How do you grip a protein surface that is mostly loop, where glycine and alanines offer little to hold and a few polar rings call for both greasy contact and hydrogen bonds? That is the problem at our site on the putative defense protein Hdd11-like, from Samia ricini. Every structure and binding effect here is predicted by computer, with nothing measured at the bench.

Here is the target: YPTGAPPSACFDMIPGHAADVQTVPAPYTITTAVSSVKAGHSIDVVISGKTPEDKMAGILLEARQGDKIVGTWTVSPDDTFSQPLNCGEPNNAVTHKMHAKELDRQTVSYPWTAPKDLEGDVVFKVTIVKSYAVFWVGIESAPVKVLSH

And here is our starting point, a 92-residue helical minibinder: SRAERKRRVQARIDRVDEQAFRILGRMYAFEAQLAAAQEEEARLEAEGASGRAIRRTRRLQRRLRRLIRRTFRQLERLSARLKRLMAERARL

In silico complex, binder last:
Amino acid sequence: YPTGAPPSACFDMIPGHAADVQTVPAPYTITTAVSSVKAGHSIDVVISGKTPEDKMAGILLEARQGDKIVGTWTVSPDDTFSQPLNCGEPNNAVTHKMHAKELDRQTVSYPWTAPKDLEGDVVFKVTIVKSYAVFWVGIESAPVKVLSH
Amino acid sequence: SRAERKRRVQARIDRVDEQAFRILGRMYAFEAQLAAAQEEEARLEAEGASGRAIRRTRRLQRRLRRLIRRTFRQLERLSARLKRLMAERARL
Repeated sequence: YPTGAPPSACFDMIPGHAADVQTVPAPYTITTAVSSVKAGHSIDVVISGKTPEDKMAGILLEARQGDKIVGTWTVSPDDTFSQPLNCGEPNNAVTHKMHAKELDRQTVSYPWTAPKDLEGDVVFKVTIVKSYAVFWVGIESAPVKVLSH
Repeated sequence: SRAERKRRVQARIDRVDEQAFRILGRMYAFEAQLAAAQEEEARLEAEGASGRAIRRTRRLQRRLRRLIRRTFRQLERLSARLKRLMAERARL
């Protein structure tokens, strides 16, 4: 396996760090420019730290309809921070890969493709690691409506 | 000075944080090996392989589980150390 979130984190989105989850509000947002997308089409999902000091050392990003991990992500092979992850289906999550600390990102964006046979609300969820002891679990976007094809 | 003490505490936080990431990487490598051994066991069972081959794979899995637990305890100790250092930093 490439280094990144382990498959065991797919469903609870909890990193295997032996540290407490942060209880203060996350200094990160997860947003989309639009609130709907046609099934089979893609939208960009943006994760951003609120200040230049709010960089991400690690991520786990998923799209969910209820508890189901849905859709597929596109990550460039040349991306030095990110890679796709298979959480039961091909490329249905995004995680970080091994990188130098200087490559920690304040802002990332990934295309997400809605399944061709899906309709209804989808929420994007991200777990973000700022440092080994400082992380937030399951930060959510506003719902995005997948319109039938 | 207070600024010097703050810089020293931050340097210690950075070193322990980096150590914790290295140890986490080892734990993930053991978890990957455990997953592969579980797949190997399933493959051997499907093929009707010998009990000896299956037992070897199960022994490996038990060893990997022990290594994962030990590594997790090490991470717990480092997390406690980071928490103390962060509290010290906050007081400066």

We build each design on the best one so far, which we call the baseline. At the outset, the binder has no reliable position on the target.

## Design 1: Y28H, A32L

We begin on helix 1 with Y28H and A32L, and predicted affinity stays about level. A smaller, more polar ring and a larger hydrophobic group one turn along still leave the binder without a clear docking position. We keep neither.

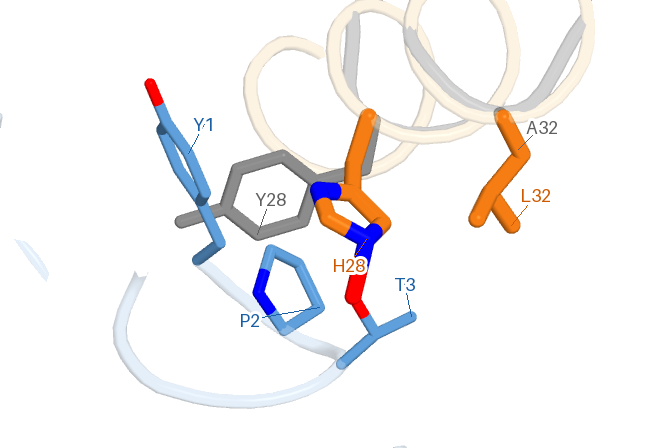
Y28H and A32L near target Y1, P2 and T3, with the old binder overlaid on the new pose, old side chains gray, new ones orange and target residues blue. Throughout, dashed lines are the polar contacts of just the one model drawn; a bond that most other predictions lack is treated as absent in the text.

## Design 2: Y28F, S79G

Y28F with S79G leaves predicted affinity essentially unchanged. Each helix loses a hydroxyl, but without a dependable model of the complex we cannot say whether either had a partner.

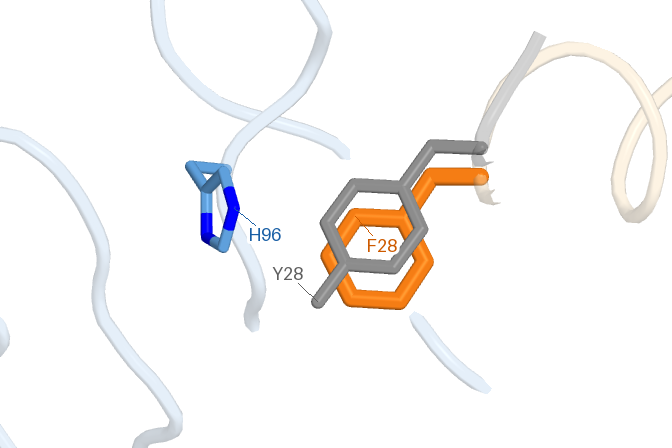
Y28F near target H96, with the old binder overlaid on the new pose.

## Design 3: D17E, L24I, E76R

With D17E, L24I and E76R, predicted affinity falls. On helix 1 we lengthen an acid and move a branch closer to the backbone, and on helix 2 we reverse a charge. No trustworthy contacts tell us which matters.

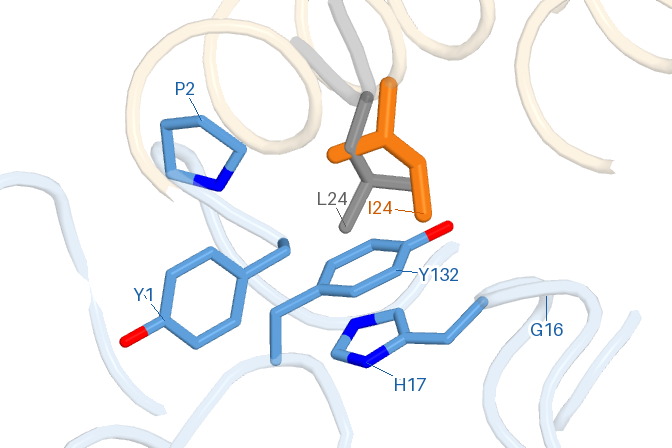
L24I among target Y1, P2, G16, H17 and Y132.

## Design 4: D14Q, K83H

Next come D14Q and K83H, and predicted affinity hardly moves. Trading a charge on each helix for a largely neutral polar group leaves the binder's placement unresolved.

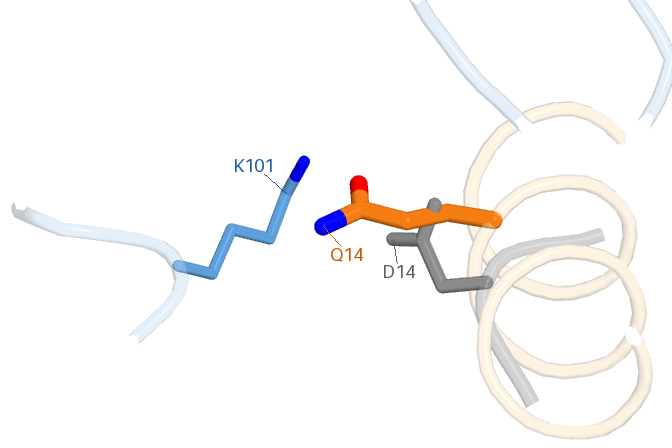
D14Q with target K101.

## Design 5: A20I, S79V

Predicted affinity falls when we combine A20I and S79V. Both new side chains branch at the beta carbon, which helices tend to dislike, and both need more room. Either cost is plausible, though the docking is too uncertain to judge.

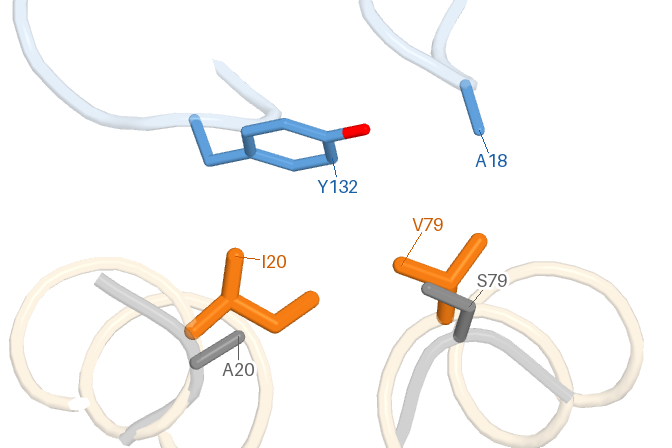
S79V and A20I near target A18 and Y132, with the old binder overlaid on the new pose.

## Design 6: F21V, K83F, M86I

F21V, K83F and M86I also bring a fall in predicted affinity. Helix 1 loses a ring, helix 2 trades a charge for one, and each gains a beta-branched residue. Again, we have no reliable interface to explain the loss.

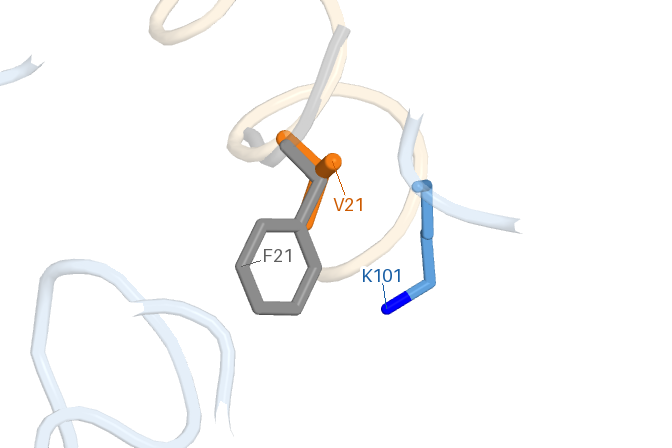
F21V and target K101, with the old binder overlaid on the new pose.

## Design 7: F21M, S79A

Now take F21M with S79A: predicted affinity holds steady. A rigid ring becomes a flexible hydrophobic chain and a serine loses its hydroxyl, yet the binder still finds no definite seat.

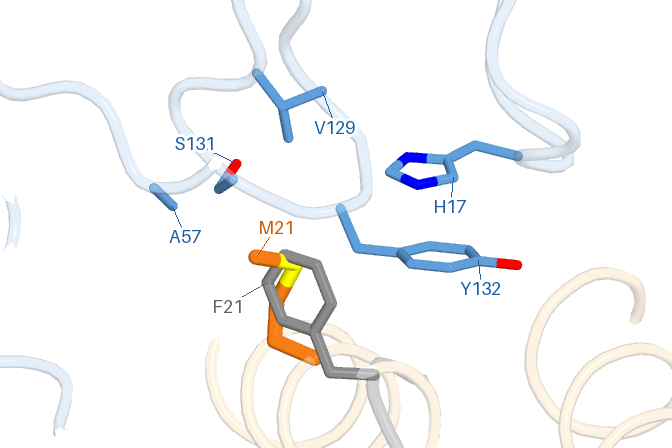
F21M among target H17, V129, S131 and Y132.

## Design 8: Y28N, E76I, S79A

For Y28N, E76I and S79A, predicted affinity falls. Position 28 shrinks to a small amide while helix 2 gives up two polar groups. With the binding geometry unknown, we cannot single out a cause.

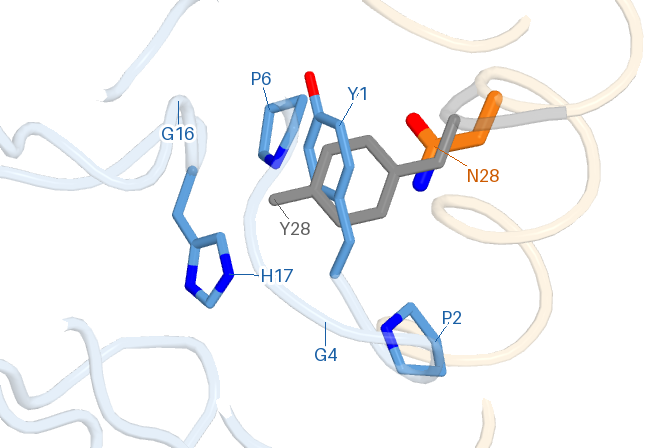
Y28N among target Y1, P2, P6, G16 and H17.

## Design 9: F21N, L75Y

Pair F21N with L75Y, and predicted affinity falls. We take hydrophobic surface off helix 1 and add a bulky ring to helix 2. Either might hurt, but there is no settled complex to inspect.

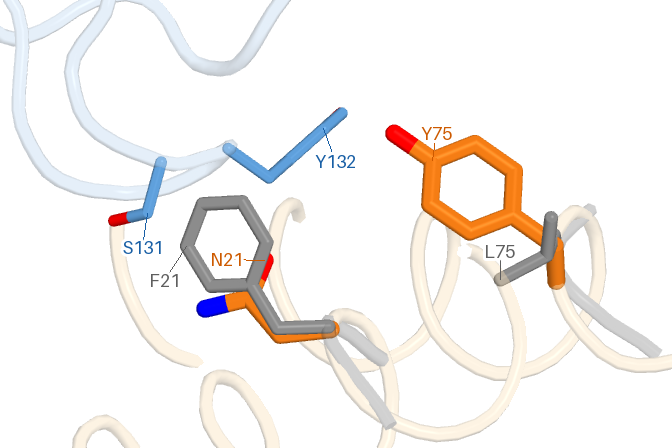
F21N and L75Y near target S131 and Y132, with the old binder overlaid on the new pose.

## Design 10: F21Y, E76R

F21Y and E76R make little difference to predicted affinity. An added hydroxyl and a reversed charge do not resolve the docking, and our baseline is still the starting sequence.

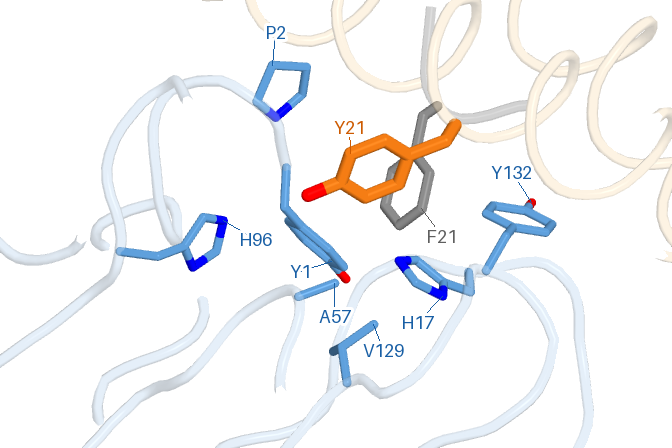
F21Y among target Y1, P2, H17, V129 and Y132.

## Design 11: F21M, Y28N

When F21M and Y28N come together, predicted affinity rises, and we have an interface to read. The binder's M21 lies against target S131 and Y132, while its N28, two turns along helix 1, meets target P2 and T3.

Methionine may bend to fit beside the target's tyrosine where phenylalanine could not. Notice that both mutations appear earlier without benefit, each time alongside S79A. Here the binder's S79 touches target A18 and hydrogen-bonds to target Y132, so losing that serine may have masked a gain. Both mutations enter the baseline.

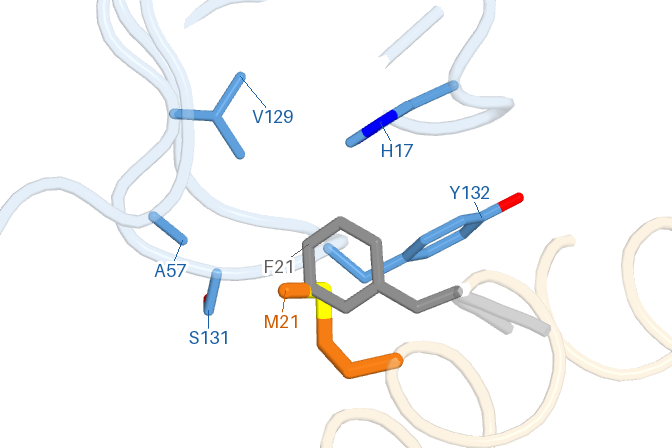
F21M among target H17, V129, S131 and Y132.

## Design 12: N28Y, T57V

We restore the tyrosine with N28Y and add T57V, and predicted affinity is about the same. The binder shifts, and its residue 28 leaves target P2 and T3 for A5, P6 and a hydrogen bond to the G16 backbone. Its M21 exchanges target S131 for V129, while position 57 makes no lasting contact.

So position 28 accepts either residue, hinting that methionine contributes more to the previous gain. The baseline keeps N28 and T57.

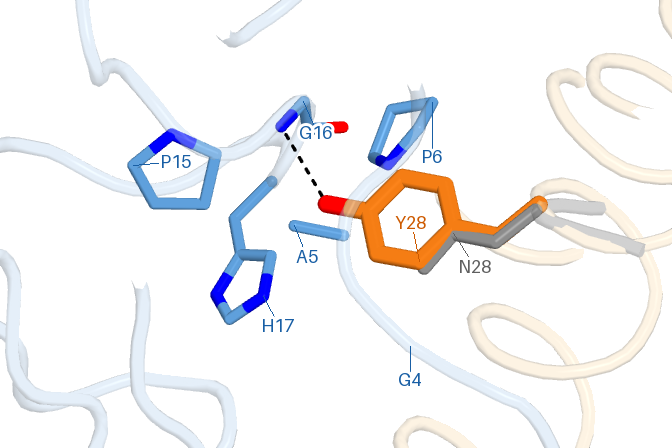
N28Y near target A5, P6 and G16, with the old binder overlaid on the new pose.

## Design 13: N28E, A29G, S79A

With N28E, A29G and S79A, predicted affinity falls slightly, and the placement becomes uncertain. All three alter contacts in the baseline. We put a charge where the binder meets target P2 and T3, delete the methyl that touches target M98, and remove the hydroxyl bonded to target Y132. Any of these could contribute.

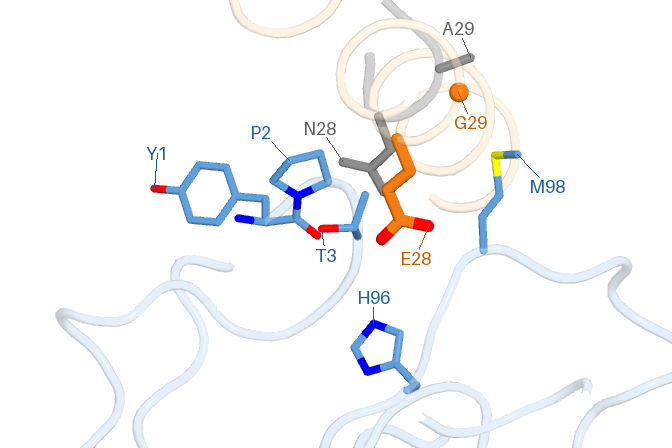
N28E and A29G with target Y1, P2, T3, H96 and M98.

## Design 14: A53P, R58Q

Predicted affinity is little changed by A53P and R58Q. Neither helix 2 position engages the target consistently, before or after, which may be why even a proline is tolerated. Contacts elsewhere reshuffle, including a new salt bridge from binder K83 to target D20, without a net benefit. The baseline stands.

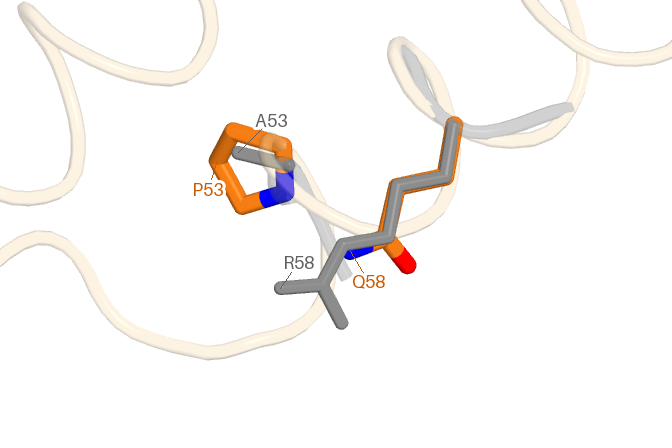
A53P and R58Q, with the old binder overlaid on the new pose and no target residue near enough to draw.

## Design 15: A32G, L75Q

Introduce A32G and L75Q, and predicted affinity rises. On helix 2, L75 simply rests against target Y132. Glutamine keeps that contact and adds hydrogen bonds to Y132 and to the target's A18 backbone. The binder also shifts, bringing its L24 and M27 onto target G16 and its N28 onto target P6, while contacts with target S131 and M98 drop away.

An amide that can satisfy both a tyrosine and a loop backbone is the likelier explanation, since position 32 has no persistent partner. Still, the glycine could help indirectly. We carry both forward.

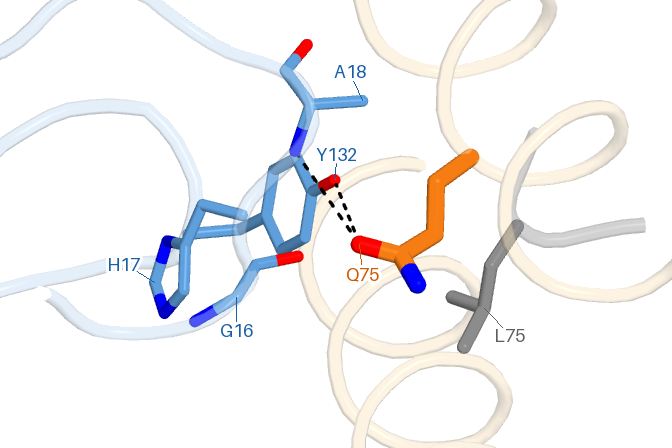
L75Q with target G16, H17, A18 and Y132.

## Design 16: D17T, M21V

After D17T and M21V, predicted affinity falls sharply, and the binder loses its defined position. In the baseline, both helix 1 residues touch target Y132, and D17 also hydrogen-bonds to its backbone and contacts target S131. Short, beta-branched replacements probably cannot reach the same partners, although we cannot divide the blame.

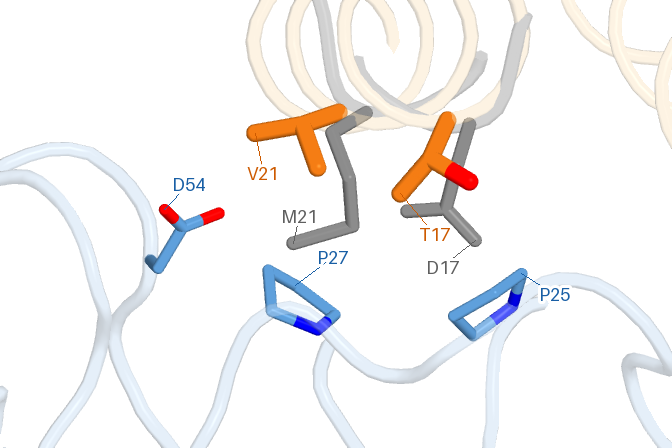
M21V and D17T with target P25, P27 and D54, the old binder overlaid on the new pose.

## Design 17: E18D, F72W, R89Y

Predicted affinity rises with E18D, F72W and R89Y. On helix 2, F72 reaches only target A18, whereas tryptophan spreads across G16, H17 and A18. A broad, flat ring plausibly suits a loop whose small residues leave the backbone accessible. Elsewhere, binder E31 gains a hydrogen bond to target Y1, L82 meets target A133, and L24 moves from target G16 to P2.

Binder positions 18 and 89 have no regular contact with the target, so tryptophan is our leading candidate, though it is never tested alone. All three join the baseline.

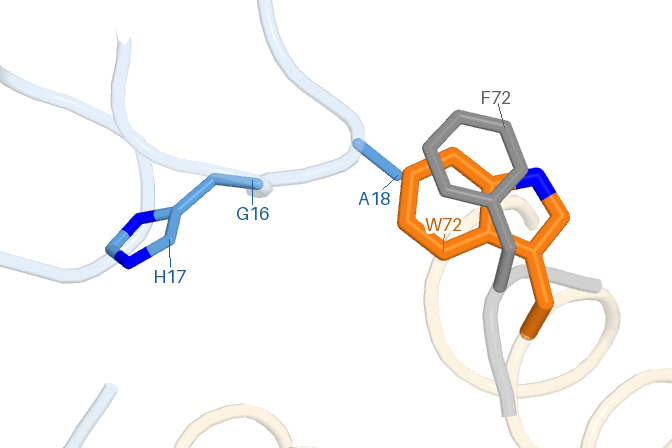
F72W with target G16, H17 and A18.

## Design 18: D17Y, L24Y

D17Y and L24Y produce a steep fall in predicted affinity, and no clear docking survives. The baseline's L24 nestles among target Y1, P2, H17 and Y132, where a tyrosine may simply be too large. We also remove the aspartate that bonds to the target's Y132 backbone, so crowding and a lost hydrogen bond are both possible causes.

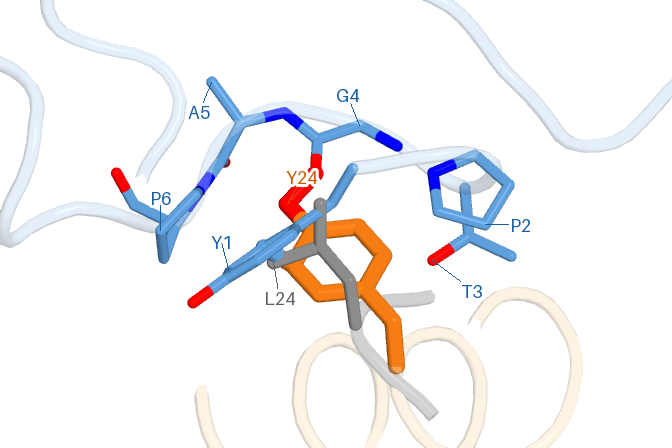
L24Y beside target Y1 through P6, with the old binder overlaid on the new pose.

## Design 19: D17W, M21I, Q75Y

With D17W, M21I and Q75Y, predicted affinity falls a long way, and the binder can no longer be placed reliably. All three original residues engage target Y132. Large rings replace the hydrogen-bonding aspartate and glutamine, and a stiffer branched chain replaces methionine, probably spoiling the fit from both helices at once.

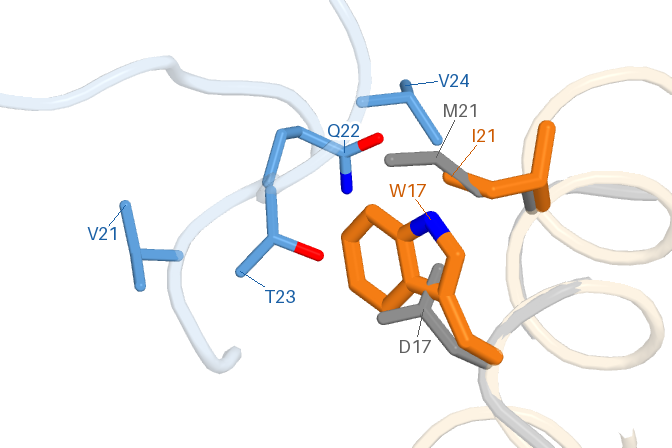
D17W and M21I with target V21, Q22, T23 and V24, the old binder overlaid on the new pose.

## What this target asks of a binder

Our best is design 17, which carries E18D, F21M, Y28N, A32G, F72W, L75Q and R89Y. Its predicted affinity is far above that of the start, though we have only moderate confidence in the modelled interface.

Here is its sequence: SRAERKRRVQARIDRVDDQAMRILGRMNAFEGQLAAAQEEEARLEAEGASGRAIRRTRRLQRRLRRLIRRTWRQQERLSARLKRLMAEYARL

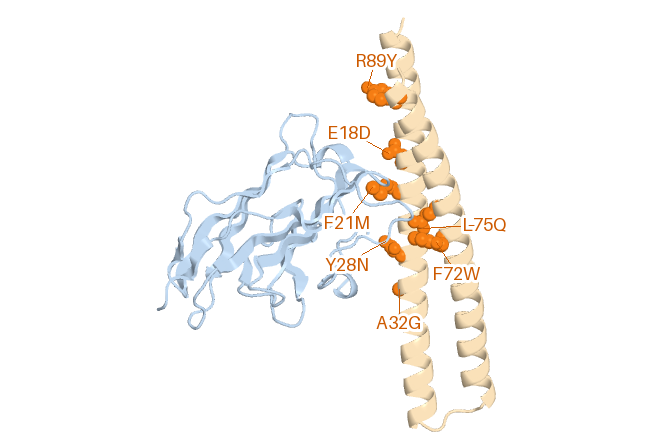
The whole final complex, with the target pale blue, the binder pale orange and side chains that differ from the start as orange spheres.

Above all, the predictions favor surrounding target Y132 with mixed chemistry. The binder's A20, M21, L24 and L82 supply nonpolar contact, while D17 bonds to that tyrosine's backbone and Q75 offers it an amide. Position 21 appears to want a flexible hydrophobic chain, and position 24 a moderate one that also fits against target Y1, P2 and H17.

Along the target's G16 to A18 loop, they favor a broad aromatic at binder position 72 and a small hydroxyl at 79, which now bonds to the A18 backbone. At one edge, the binder's polar N28 and E31 meet target Y1, with some latitude at 28. At the other, its hydrophobic L82 and M86 cover target A133 and V134.

What should we avoid? The predictions disfavor bulky rings at binder positions 17, 24 and 75, beta-branched residues at 21, and giving up the aspartate at 17. These mutations always come in combinations, so each warning is an inference, but every one of the largest predicted losses disturbs the side chains that hold target Y132.